# A minibinder for a Stentor coeruleus UBC core domain

The starting design was a 67-residue helical minibinder directed at a UBC core domain-containing protein from Stentor coeruleus.

Target sequence: MNNHIRRMMNEYNSYQKNRPDYIKVKPLNENLTEFYVILKVFAGTLFENGYFELKYDVGFDYPWRPPNVVFITPLYHPNISNDGIVHIDILKDQWSPALSLLPVLITLHSLLQYPYLSSPCNPEFQFHWQQNEDNCKRKAIEMCYLYAYSQPLEWDD

Starting binder sequence: MKFDSEEYYVLAMYYMSKANPESMDELKKKGGKLYEEDPEKAIDILAENSNMTKEEAKEALEEIKNQ

The predicted pose of the binder on its target:
Amino acid sequence: MNNHIRRMMNEYNSYQKNRPDYIKVKPLNENLTEFYVILKVFAGTLFENGYFELKYDVGFDYPWRPPNVVFITPLYHPNISNDGIVHIDILKDQWSPALSLLPVLITLHSLLQYPYLSSPCNPEFQFHWQQNEDNCKRKAIEMCYLYAYSQPLEWDD
Amino acid sequence: MKFDSEEYYVLAMYYMSKANPESMDELKKKGGKLYEEDPEKAIDILAENSNMTKEEAKEALEEIKNQ
Repeated sequence: MNNHIRRMMNEYNSYQKNRPDYIKVKPLNENLTEFYVILKVFAGTLFENGYFELKYDVGFDYPWRPPNVVFITPLYHPNISNDGIVHIDILKDQWSPALSLLPVLITLHSLLQYPYLSSPCNPEFQFHWQQNEDNCKRKAIEMCYLYAYSQPLEWDD
Repeated sequence: MKFDSEEYYVLAMYYMSKANPESMDELKKKGGKLYEEDPEKAIDILAENSNMTKEEAKEALEEIKNQ
């Protein structure tokens, strides 16, 4: 069994044992290199009550390289660009092989649940925030209304 | 593991401190409060849900407290 497959098998098993009530993970292949993920966000944020889908993929050089994480659900967020790419250091130059599936997903959930709008890492968000903060908040809420409020069928699997 | 739980806030605080420390005010408030009020419980949560000893988890939580 290849090292990255054995590693992902252990990480997925750990998710299944801990199964957070705010994260759903579904493997997309038998090799456990591609995952569909749903994050459920609760009250207290601009993204509240939303379900956010993402794809989580690992390559043959995992865990020495980070996973590729791309949001599928369109959203307007200070750390996530319009193409769904996540701009946080642990998915880039601060990645560590000690990180794993569940830690990364908890981090992503907390970015939605406790967003920090005043210091965005997403340059497009930063530019628009400097122009009109209220417009950015309204856009985030509108995007959730359009794309995030329908519960995916896979949430209850 | 449930949202809005002690487990959530301790783990989210720790991992966000590595990912984006400038964006963690609310997480430090909630997770840090547990560490101040019941440090043994916070240490146990982090150690049990990470690849750390209890001594390593204590050091990590002290480092976050002092940021």

The binder's first helix lay along the target helix that includes P103 to Q113. At one end, binder F3 and Y8 gathered around target Y22 and H109, while the N-terminal backbone hydrogen-bonded to target N18 and D21. Binder Y9, E26 and L27 met target Y114, and binder Y15, M16 and A19 covered a largely nonpolar patch extending to target I90.

All structures and outcomes here came from computational prediction and were not tested experimentally. Each mutant was made from, and compared with, the best design up to that point, called the baseline.

1. Y15A/D25E was disfavored by the calculation. In the binder's first helix, the tyrosine had covered target L99 and P103, whereas alanine reached only T107. Lengthening the acidic loop residue at 25 removed a faint contact with target Y116, and the N-terminal hydrogen bonds rearranged. Either change could have been responsible, and the starting design remained the baseline.

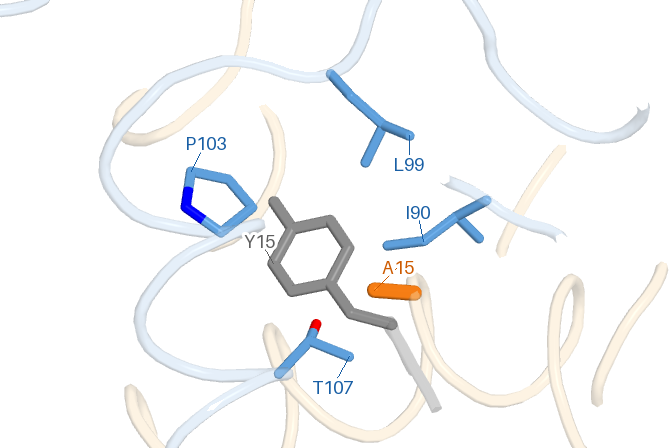
Y15A near target I90, L99, P103 and T107, with the old side chain gray, the new one orange and target residues blue. Each close-up shows one of several predicted models, with close polar atoms joined by dashes; the text counts only contacts that most of the models share.

2. D25E/N51Y was expected to help. Binder E25 again had no lasting partner, but Y51, replacing a loop asparagine that had been outside the interface, lay against target R7, A98 and S100 and formed a backbone hydrogen bond with A98. An aromatic ring offers a broad face to both arginine and small side chains, so this added patch was the likely source of the gain. Both changes entered the baseline.

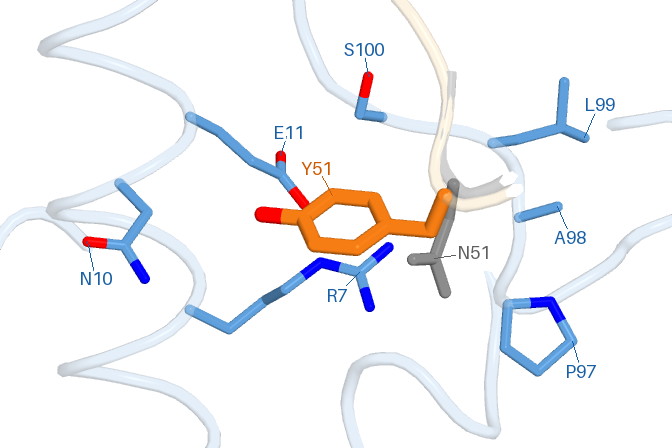
N51Y near target R7, A98 and S100, with the old binder laid onto the new pose.

3. Y15A/S23G was predicted to be advantageous. Alanine again traded target L99 and P103 for T107, and binder Y8 gained a hydrogen bond to the backbone of target S110. Loop position 23 only grazed target Y114 and Y116, before and after. Two smaller residues may have let the helix settle differently, but since Y15A had also appeared in a disfavored mutant, it could not be credited alone. Both changes were kept.

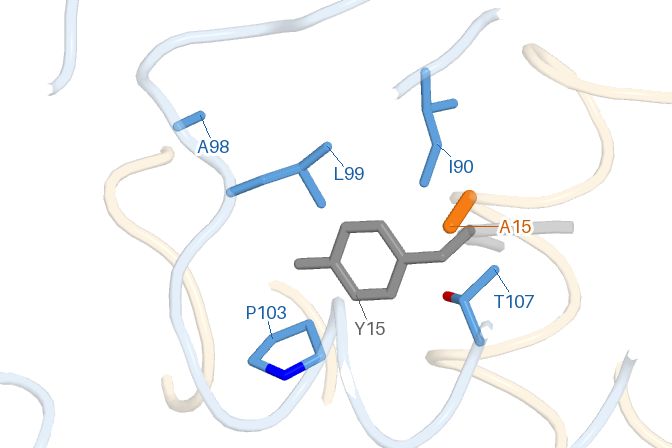
Y15A beside target I90, L99, P103 and T107.

4. The calculation disfavored E22I/G23M. Both new loop side chains rested on target Y116, but isoleucine could not make the hydrogen bond that binder E22 had formed with target S119. The added nonpolar contact apparently did not compensate for losing that bond, the backbone freedom of glycine, or both.

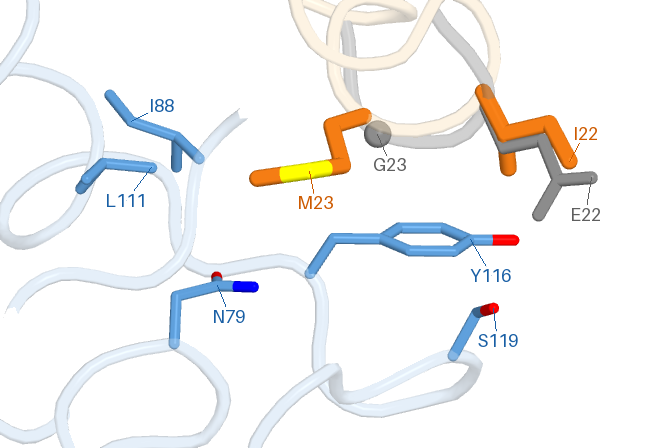
G23M and E22I near target L111, Y116 and S119.

5. Y9L/E22Q was predicted to be very damaging. Glutamine preserved the hydrogen bond to target S119, though without the charge. In the first helix, binder Y9 had both touched and hydrogen-bonded to target Y114, and leucine did neither. Binder Y8 also lost its hold on target S110. A new bond from binder D4 to Y114 was not enough, and the missing tyrosine seemed the likelier cause.

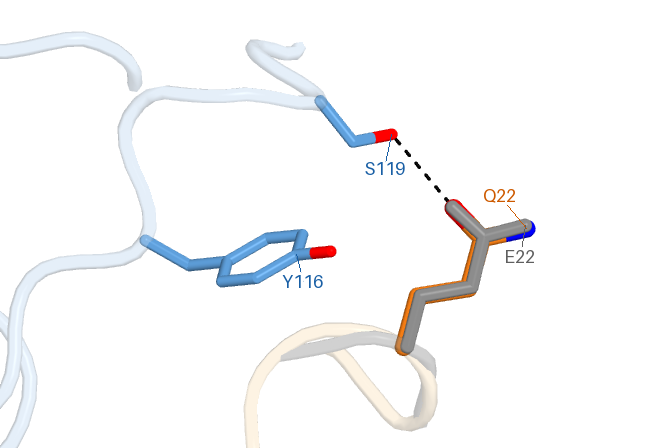
E22Q near target Y116 and S119.

6. K2D/Y51G was strongly disfavored. The complex could no longer be placed with confidence, so its contacts could not be read. Binder K2 had only brushed target D21 and Y22, but an aspartate there might repel D21. Glycine at 51 removed the ring that had covered target R7, A98 and S100.

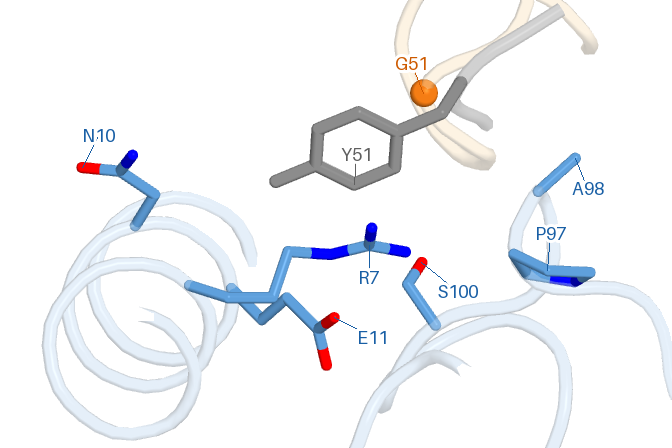
Y51G near target R7, A98 and S100.

7. A12F/K18Q was expected to hurt severely, and gave no reliable binding geometry. Both positions lay in the binder's first helix, A12 just reaching target I106, T107 and S110, and K18 skimming D89, I90 and Q94. Phenylalanine may have been too bulky for the gap between the helices, while glutamine gave up a possible attraction to D89.

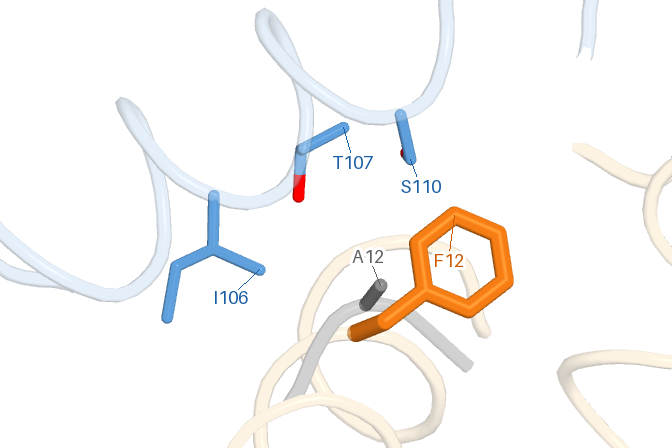
A12F facing target I106, T107 and S110.

8. M1G/F3V/A19H/E26K fared far worse in the calculation. Binder F3 had nestled among target Y22, F42, H109, Q113 and Y114, whereas the smaller valine lay by N18 and P20. Glycine at 1 lost target N18 and L102 and bonded to the R19 backbone. Binder H19 met target D89 instead of the nonpolar I90, and K26 still touched Y114. Emptying the aromatic site was a plausible cost, though the four changes could not be separated.

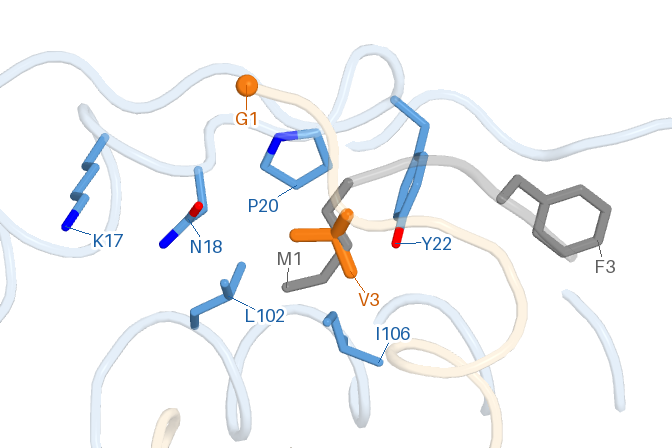
F3V and M1G near target N18, P20, Y22 and L102, with the old binder laid onto the new pose.

9. The calculation weighed heavily against A15Y/G23T. The restored tyrosine reached target L99 and P103 as well as T107, and threonine leaned on Y116. However, binder Y8 lost its bond to the target S110 backbone, and binder Y14 left target L99. This roughly reversed mutant 3, suggesting that the seating of the helix mattered more than extra contact at these two positions.

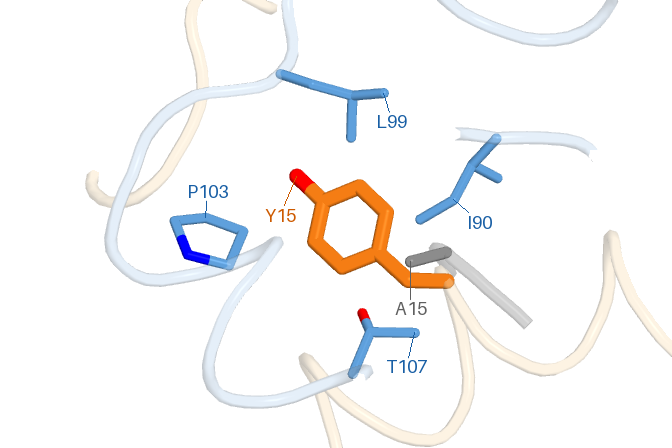
A15Y against target L99, P103 and T107.

10. For K2V/L27R, the predicted damage was large, and the binder's position became uncertain. K2 had been marginal to the interface, but L27, in the binder's second helix, had rested against target S110 and Y114. Arginine put a long, charged side chain at this uncharged contact, probably a poor match.

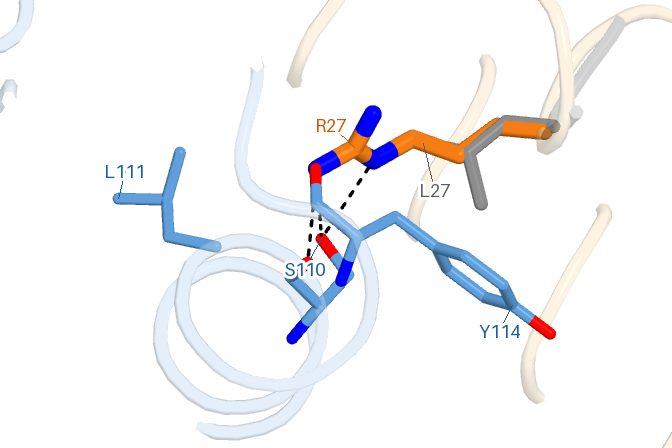
L27R near target S110, L111 and Y114.

11. F3Y/Y51G was expected to hurt considerably. Tyrosine at 3 kept most of the phenylalanine's contacts and hydrogen-bonded to target Y114. Glycine at 51, by contrast, lost target R7, A98 and S100 along with the backbone bond. Together with mutants 2 and 6, this pointed to the value of Y51, although a cost from the new hydroxyl was not excluded.

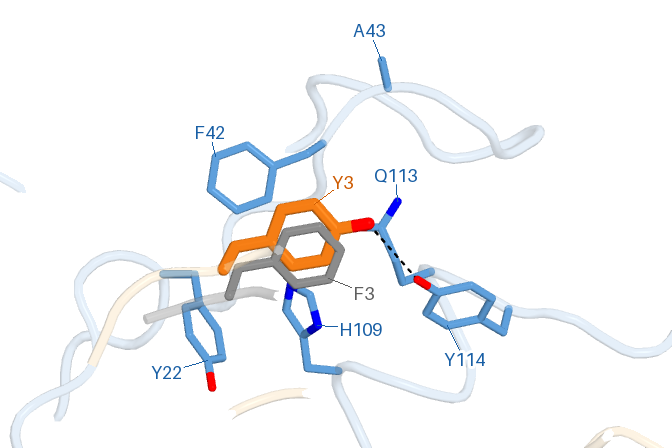
F3Y among target Y22, F42, H109, Q113 and Y114.

12. F3M/A15I/N20A/E22N was also strongly disfavored. Flexible methionine held none of the contacts made by the ring of binder F3, and the shorter N22 lost the bond to target S119. Binder I15 spread over target I90, L99, P103 and T107, and A20 met Y116. Once more, added nonpolar contact in this region did not appear to offset losses elsewhere.

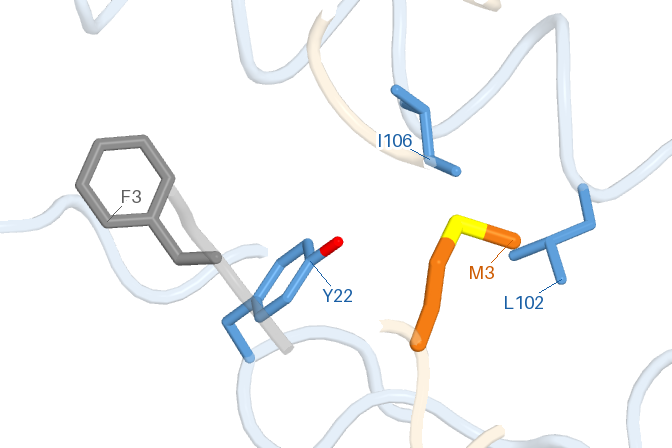
F3M with target Y22, L102 and I106, the old binder laid onto the new pose.

13. Y8L/A12L was predicted to be highly damaging, leaving no dependable model of the complex. Binder Y8 had touched target Y22, I106, H109 and S110 and hydrogen-bonded to the last two. Leucine has neither the flat ring nor the hydroxyl for that role. One helical turn away, L12 may have crowded the target helix, as suspected for F12.

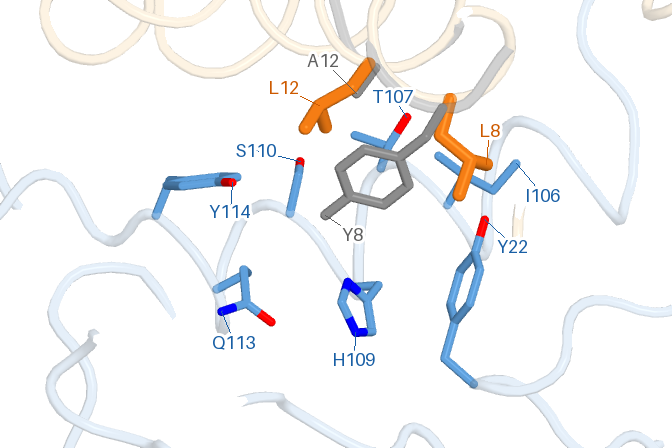
Y8L and A12L near target Y22, I106, T107, H109 and S110, with the mutant laid onto the earlier design's pose.

14. L11Q/L27R was heavily disfavored, again without a trustworthy arrangement of the two chains. Glutamine placed a polar amide where binder L11 had lightly touched target I106 and T107. A second poor outcome with L27R strengthened the suspicion that arginine did not suit the site beside target Y114, though it was never tested alone.

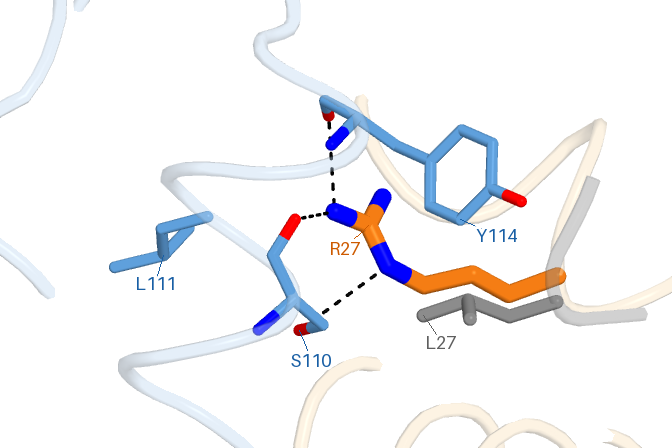
L27R beside target S110, L111 and Y114.

15. E7K/M13G/L27P/D44N was strongly favored by the calculation. In the first helix, K7 came within slight reach of target N18, L102 and I106. Binder P27 kept target Y114 but released S110, while positions 13 and 44 stayed out of contact. Elsewhere, binder Y8 gained target F42, and binder N20 and E25 settled against target Y116, although M1 and F3 lost some contacts. Proline can suit the start of a helix and may have reshaped the preceding loop, but the contacts did not single out a cause. All four changes were carried forward.

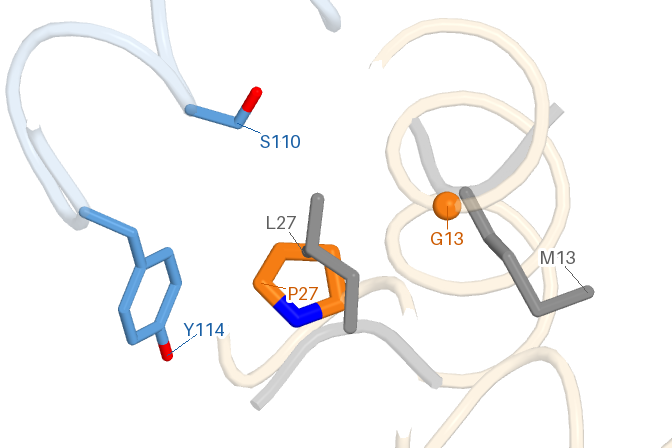
L27P and M13G with target S110 and Y114.

16. M1W/Y8L was expected to do great harm, and its placement on the target was unresolved. Tryptophan added bulk at a terminus that had scarcely reached target D21. Leucine again removed the ring and hydrogen bonds of binder Y8, the more probable explanation in view of mutant 13.

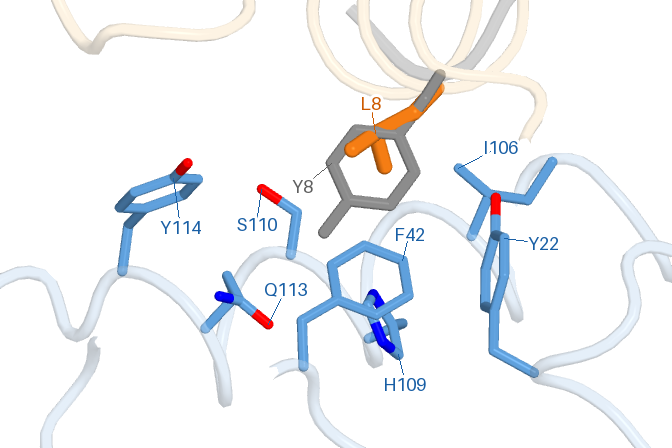
Y8L among target Y22, F42, I106, H109 and S110.

The best design overall was mutant 15, which carried E7K/M13G/Y15A/S23G/D25E/L27P/D44N/N51Y. The calculation favored it far above the starting design and modelled its interface with confidence.

Final binder sequence: MKFDSEKYYVLAGYAMSKANPEGMEEPKKKGGKLYEEDPEKAINILAENSYMTKEEAKEALEEIKNQ

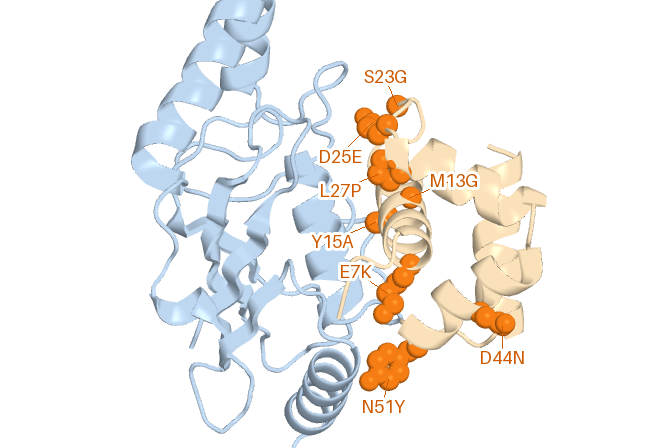
The final complex, with the target pale blue, the binder pale orange and side chains that differ from the start as orange spheres.

The predictions favored a binder with four aromatic anchors: F3 against target Y22 and F42, Y8 hydrogen-bonded to target H109 and the S110 backbone, Y9 bonded to target Y114, and Y51 over target R7, A98 and S100. Between them, they favored a close fit to the target helix, with nonpolar leucine at binder position 11 and small alanines at 12 and 15. Around target Y114, Y116 and S119, they favored glutamate at binder position 22, glycine at 23 and compact, uncharged proline at 27, with M16 lying across target S110, Y114 and Y116.

The features to avoid were non-aromatic replacements for the anchors, added bulk at binder positions 12, 15 and 23, and arginine at 27. Because every mutant combined changes, these preferences remained inferences, best supported where a pattern recurred, as at positions 8 and 51.